Mutating an antibody Fv against a bacterial four helix bundle protein

The target was a bacterial four helix bundle protein: MAGLSELEIYKIAVDLSENGWIIYEGLPKTHKYHIGDQVLRSLDSIAANIAEGYGRYHYKDSLRFYYNARGSLWEAKFWIETLNKRNLIIKDFYNPTLQMIEKEGVKLNNFINSIKRIL

The starting binder was an antibody Fv: VH: QVQLVESGGGVVRPGRSLRLSCAASGFTIRKVKTNWVRQAPGKGLEWVAYISARQKRAYYRDSVKGRFTISRDDSKNTLYLQMNSLRTEDTAVYYCARDPPQSPENPHDKYGMDVWGLGTTVTVSS VL: DIVMTQSPLSLSVTPGEPASISCRSSQSLLVKPGINLLDWYLQKPGHSPQLLIYLASKRFSGVPDRFSGSGSGTEYTLKISRVEAEDVGVYYCMQTFQEPYTFGQGTKLEIK

Co-folded model of the target and the binder:
Amino acid sequence: MAGLSELEIYKIAVDLSENGWIIYEGLPKTHKYHIGDQVLRSLDSIAANIAEGYGRYHYKDSLRFYYNARGSLWEAKFWIETLNKRNLIIKDFYNPTLQMIEKEGVKLNNFINSIKRIL
Amino acid sequence: QVQLVESGGGVVRPGRSLRLSCAASGFTIRKVKTNWVRQAPGKGLEWVAYISARQKRAYYRDSVKGRFTISRDDSKNTLYLQMNSLRTEDTAVYYCARDPPQSPENPHDKYGMDVWGLGTTVTVSS
Amino acid sequence: DIVMTQSPLSLSVTPGEPASISCRSSQSLLVKPGINLLDWYLQKPGHSPQLLIYLASKRFSGVPDRFSGSGSGTEYTLKISRVEAEDVGVYYCMQTFQEPYTFGQGTKLEIK
Repeated sequence: MAGLSELEIYKIAVDLSENGWIIYEGLPKTHKYHIGDQVLRSLDSIAANIAEGYGRYHYKDSLRFYYNARGSLWEAKFWIETLNKRNLIIKDFYNPTLQMIEKEGVKLNNFINSIKRIL
Repeated sequence: QVQLVESGGGVVRPGRSLRLSCAASGFTIRKVKTNWVRQAPGKGLEWVAYISARQKRAYYRDSVKGRFTISRDDSKNTLYLQMNSLRTEDTAVYYCARDPPQSPENPHDKYGMDVWGLGTTVTVSS
Repeated sequence: DIVMTQSPLSLSVTPGEPASISCRSSQSLLVKPGINLLDWYLQKPGHSPQLLIYLASKRFSGVPDRFSGSGSGTEYTLKISRVEAEDVGVYYCMQTFQEPYTFGQGTKLEIK
């Protein structure tokens, strides 16, 4: 929808979702069914929750989904770091993905605070 | 319409090099995992290597590790196998084969190698 | 490496009769309940291999329903309910559970 696609936190979340898919594609088959599924789910959930929060009528309802997006972001960070520890992701994708997670964290916190000021 | 075509096979002496090519059409090679599988004369199938989609992670059977390099030129939609220090036991028909494309909507819908080329013959002899 | 052992290595069948090929792995190929990383291929004389069965039991598109796969863990079976002349060739099981991927030795199916 117009407006959502222009929202910076949503743009970053969509890019994180794409990176999640690229990471999933590269995993050995057995890892896809375990850590791969967790990585993909957590990264996709960031954008999904932002989109749902944006579609809610009441700001209180929206905040619940934005909090869920933040929770998913922290979970995704855990899984990305775990992939790196297990040598299941190359640095050319690990470093940019981690930087995007950190940037999204700052922007999502600022966005949540701006909504809380309206309440 | 989906097709893989190997080329670059030939007869070489031990210790020499060859580069095999596998041209893909009807799909985007950088979006799928692709494999090399070989078959020595009168023998069974033997997996050689694969390269993952966009990350280009490569895996090799031990007997070729350090001698063979799998690679991909995404702008040419082409898979390669650089074979150095060739030995007589590397004599085989070499097939390229793809794993099926995946989608984010169905990440677990995974066939085996669903498209194979016709093969290219490598003969290593004195 | 995971060793894949096929039995029998050669099979001669009267047309219309059933055939059964077994494949044993040196370790389990089970990832989750119902998910076994075992594929079956047919190589017809003079041709490239073609996929028949994936995930132990799922028929690939265009494969006749006389072909069926079963098994879990370390033991797998490919069955042909009524063998036809076009089924002649060498059948391979293959594991994709861990690298390096490995094939069975192959089972040559012939018509009597």

Binder residues are marked HC (heavy chain) or LC (light chain), and unmarked residues belong to the target. Numbering is sequential along each chain and follows no antibody scheme. Every effect reported here rests on a computed assessment of a predicted interface, so neither structures nor outcomes were measured.

The site was mostly helical. In the starting model, CDR-H2 lay against E18, I22, E25 and the loop from N87 to I90. CDR-H3 reached W21, Y24, Y33, D37 and L40, while the light chain covered K29, T30, Y33 and H34. Each variant was compared with the reference, meaning the best design up to that point, which at first was the starting Fv.

The first variant carried LC F97G in CDR-L3, where the phenylalanine only grazed T30. It scored below the reference. The complex could not be modelled with confidence, so there were no new contacts to interpret. The ring may have supported the loop, and glycine would both remove that bulk and loosen the backbone.

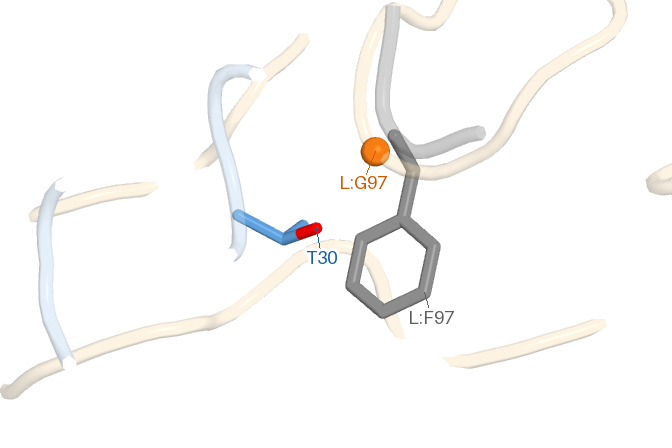
LC F97G beside target T30, with the old side chain in gray, the new residue in orange and the target in blue. Dashes in these pictures mark polar contacts in a single prediction; only those that persist from model to model count as bonds in the text.

HC H108W changed a CDR-H3 histidine that rested against Y33 and hydrogen bonded to D37. The mutation was predicted to be strongly deleterious, and no reliable binding pose emerged. A rigid, bulky indole probably could not fit this spot while keeping the polar contact with D37.

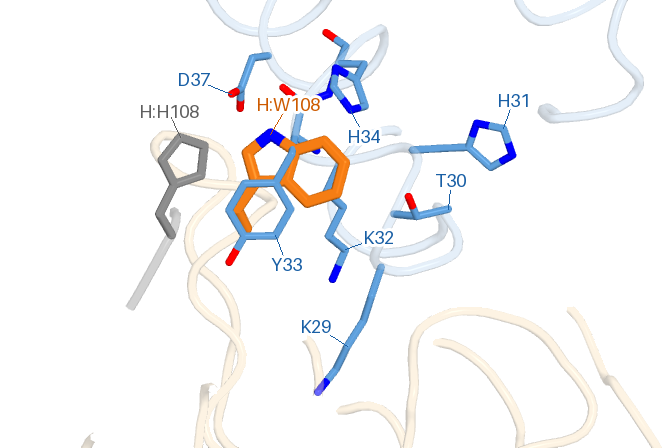
HC H108W laid onto the earlier design's pose, with target residues K29 to H34 and D37.

The next variant combined HC R54K and HC P107I. The arginine formed a salt bridge with E18 and touched I22, while the proline lay against Y24 and L40 and hydrogen bonded to Y24 through its backbone. The pair ranked worse, and its placement on the target was uncertain. Since lysine keeps the charge, losing proline's constraint on the loop is a plausible cause, but neither mutation was tested alone.

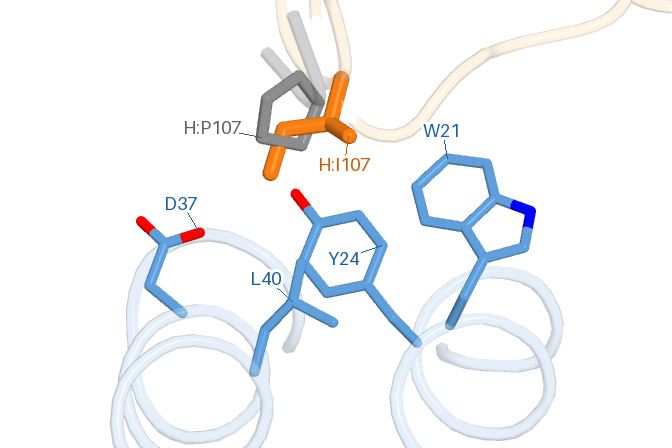
HC P107I with target W21, Y24, D37 and L40.

HC Y111D replaced a CDR-H3 tyrosine that made only glancing contact with K29. Computed binding went up sharply, and this variant became the reference. The aspartate settled against K29 in a salt bridge, which suggests that the lysine was much better served by an opposite charge than by an aromatic ring. Nearby, Y24 lost its hydrogen bond to the HC P107 backbone and gained one to HC H108, which now also leaned on it.

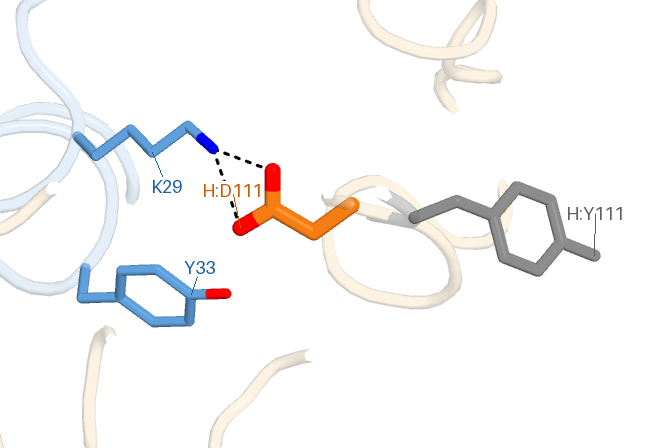
HC Y111D with target K29 and Y33.

HC H108E and HC D111Q were then made together. The histidine touched Y33 and hydrogen bonded to Y24 and D37, and the aspartate paired with K29. This variant was a poorer predicted binder. The glutamate merely brushed Y33, the glutamine hardly reached K29, and a salt bridge from HC D99 to K29 also disappeared. Either mutation could have contributed, as one put an acid where D37 had been the partner and the other removed the charge facing K29.

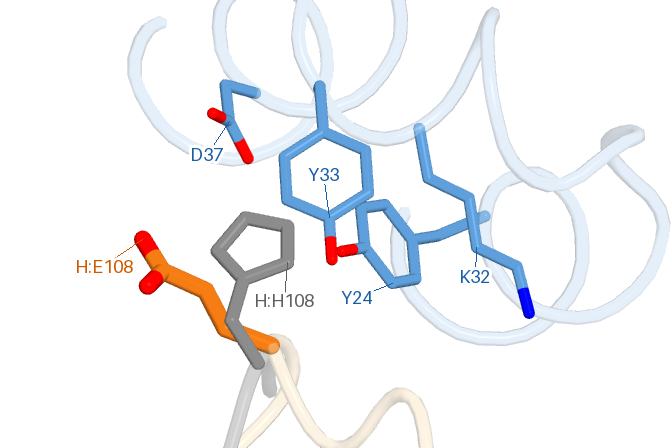
HC H108E with target Y24, K32, Y33 and D37.

LC T96K altered a CDR-L3 threonine that sat against K29. It scored far below the reference. The new lysine still touched K29, bringing like charges close together. Repulsion was the likely cause, in keeping with the gain from placing an acid beside the same target residue.

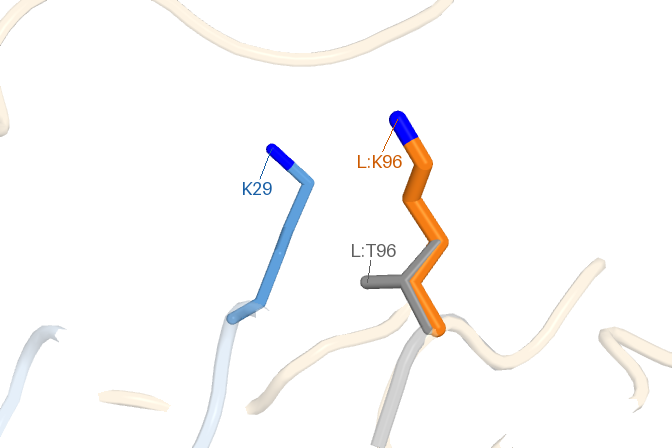
LC T96K with target K29.

Another variant joined HC R57M in CDR-H2 with HC H108R. The arginine at HC 57 touched G26 and L88 and hydrogen bonded to the N87 backbone, while the histidine engaged Y24, Y33 and D37. The variant ranked better, and both mutations entered the reference. Methionine lay against the hydrophobic L88 and I90. HC R108 kept the Y24 hydrogen bond and the Y33 contact, and formed a salt bridge with D37. In addition, HC S52 met G26 and LC K32 paired with D37. A flexible cation plausibly suited D37 better than tryptophan or glutamate had, although the credit cannot be divided between the mutations.

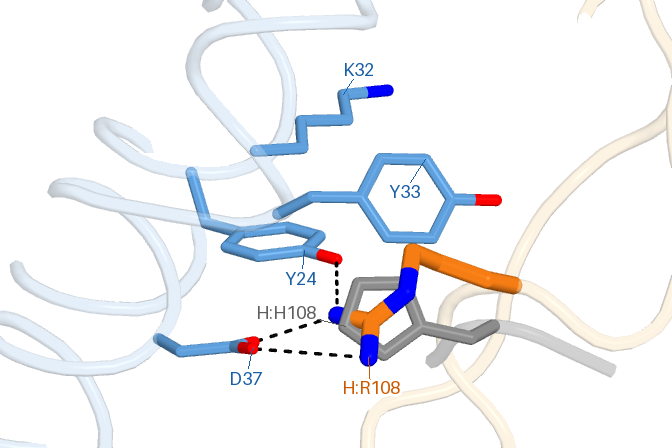
HC H108R with target Y24, K32, Y33 and D37.

HC Q102D and HC G112W both fell in CDR-H3. The glutamine touched W21 and hydrogen bonded to target K32, and the glycine was just within reach of K29. Computed binding went down. The aspartate hydrogen bonded to W21 but sat near the like charge of E25, and the tryptophan found no stable target contact. The binder also shifted, rearranging the CDR-H2 contacts around I22, E25 and G26. Charge repulsion, added bulk or both may have been responsible.

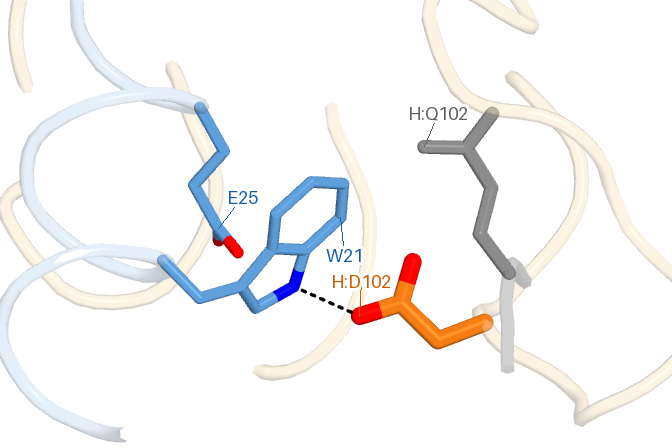
HC Q102D with target W21 and E25, the old binder laid onto the new pose.

HC P104R replaced a CDR-H3 proline resting on W21. It was predicted to be neutral and was not kept. The arginine preserved the W21 contact, hydrogen bonded to the side chain and backbone of S17, and made salt bridges with E18 and D44. These additions may have been offset by the cost of ordering a long side chain and stripping water from charged groups.

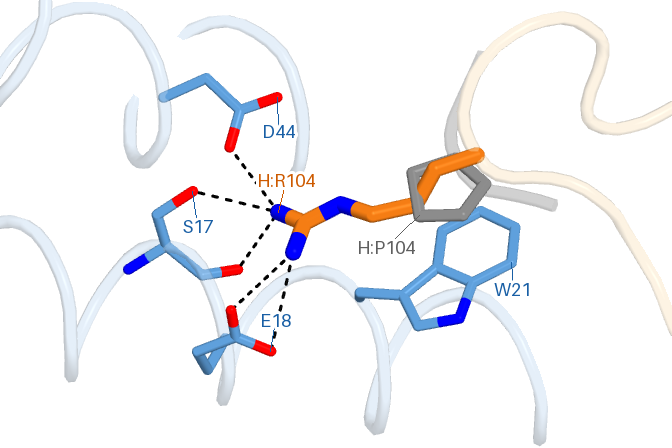
HC P104R with target S17, E18, W21 and D44.

LC F97Y added a hydroxyl to a ring that by now lay against T30. The variant scored about level with the reference, which stayed in place. Tyrosine made the same contact. Taken with the earlier glycine result, this suggests that the ring mattered and the hydroxyl added little.

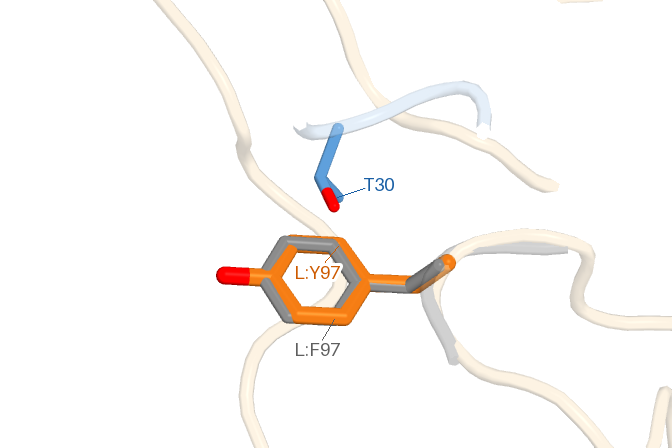
LC F97Y with target T30.

LC G34D put an acid in CDR-L1, at a glycine with no consistent target contact. The ranking was essentially unchanged, and the mutation was dropped. The aspartate likewise found no partner, which probably explains the result, although HC M57 lost its contact with I90.

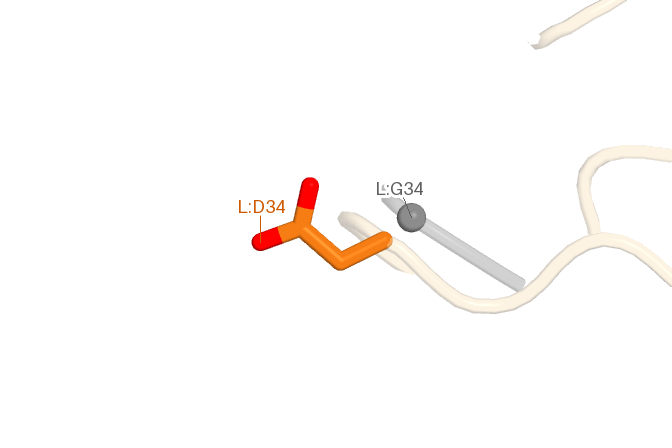
LC G34D, with no target residue close enough to be drawn.

HC P104R was next paired with LC I35V in CDR-L1. The proline touched W21 and the isoleucine touched Y33. Computed binding held about steady, so neither mutation was retained. Arginine again reached S17, E18, W21 and D44, and the smaller valine still met Y33. HC R54 gained packing against E25, while LC K32 lost its salt bridge with D37. Gains and losses may have balanced.

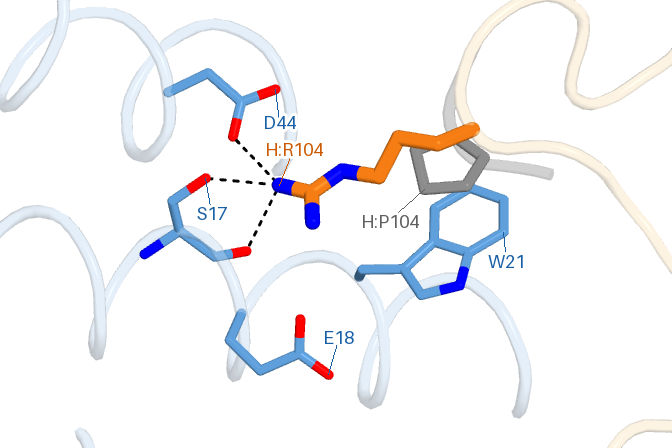
HC P104R in the double mutant, with target S17, E18, W21 and D44.

HC R54Y changed a CDR-H2 arginine that, in the current reference, touched I22 and formed a salt bridge with E25. The mutation was predicted to be beneficial, and the variant became the reference. Tyrosine lay against both I22 and E25. New packing also appeared between HC Q55 and I89, HC Q102 and E25, and HC R108 and Y24, though HC Q102 lost its hydrogen bond to target K32. A broad ring on this helix surface, with closer fit nearby, apparently outweighed the lost salt bridge.

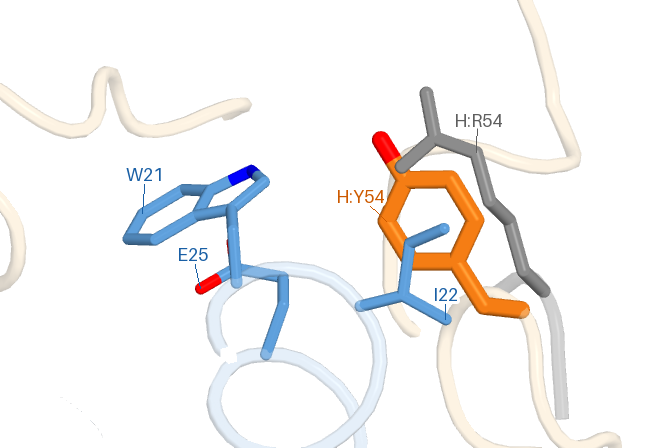
HC R54Y with target W21, I22 and E25.

On this background, HC P104R again replaced the proline that contacted W21. The variant ranked about the same as the reference and was not adopted. Arginine kept that contact, hydrogen bonded to S17 and paired with E18 and D44. As before, the extra polar contacts seemed only to repay their cost.

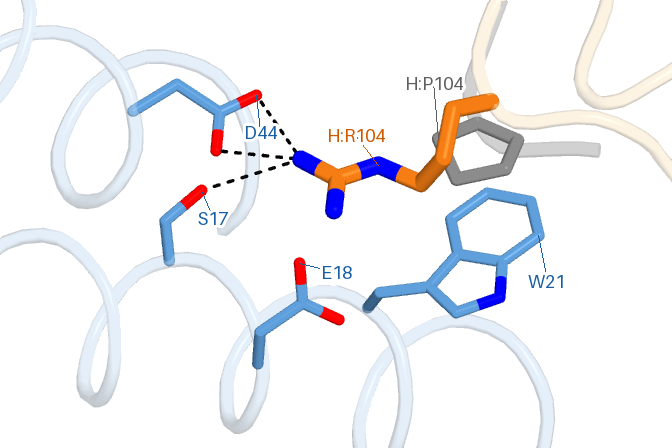
HC P104R on the HC Y54 background, with target S17, E18, W21 and D44.

The best design overall carried HC R54Y, HC R57M, HC H108R and HC Y111D. It was a far better predicted binder than the starting Fv, with a confidently modelled interface. Its sequence was: VH: QVQLVESGGGVVRPGRSLRLSCAASGFTIRKVKTNWVRQAPGKGLEWVAYISAYQKMAYYRDSVKGRFTISRDDSKNTLYLQMNSLRTEDTAVYYCARDPPQSPENPRDKDGMDVWGLGTTVTVSS VL: DIVMTQSPLSLSVTPGEPASISCRSSQSLLVKPGINLLDWYLQKPGHSPQLLIYLASKRFSGVPDRFSGSGSGTEYTLKISRVEAEDVGVYYCMQTFQEPYTFGQGTKLEIK

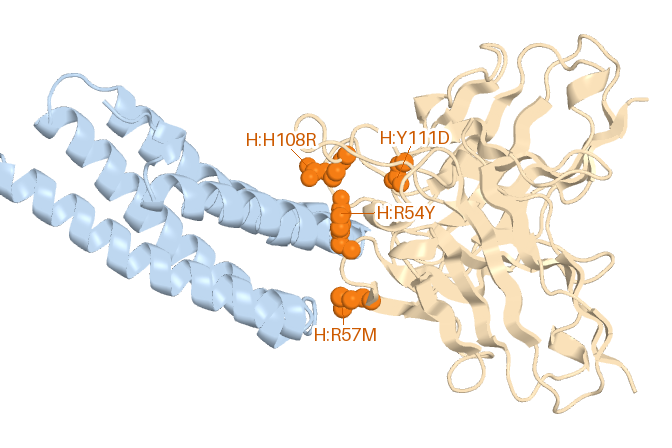
The final complex, with the target in pale blue, the binder in pale orange and the side chains that differ from the start as orange spheres.

Against this target, the predictions most clearly favored an acid facing K29. Aspartate at HC 111 gave the largest gain and shared that lysine with HC D99, while the small, neutral LC T96 hydrogen bonded to it. They also favored tyrosine at HC 54, over I22 and E25. Arginine at HC 108, engaging Y24, Y33 and D37, was favored jointly with a hydrophobic methionine at HC 57 against L88 and I90. LC 97 accepted phenylalanine or tyrosine beside T30, and HC 104 covered W21 about equally well with proline or arginine.

The predictions disfavored a positive charge at LC 96, tryptophan at HC 108 and glycine at LC 97. With less certainty, because the mutations came in pairs, they also argued against acids at HC 108 or HC 102 near D37 and E25, a bulky residue at HC 112, and loss of the proline at HC 107. Overall, they favored complementary charges at K29 and D37, with aromatic or hydrophobic packing around I22, L88 and I90.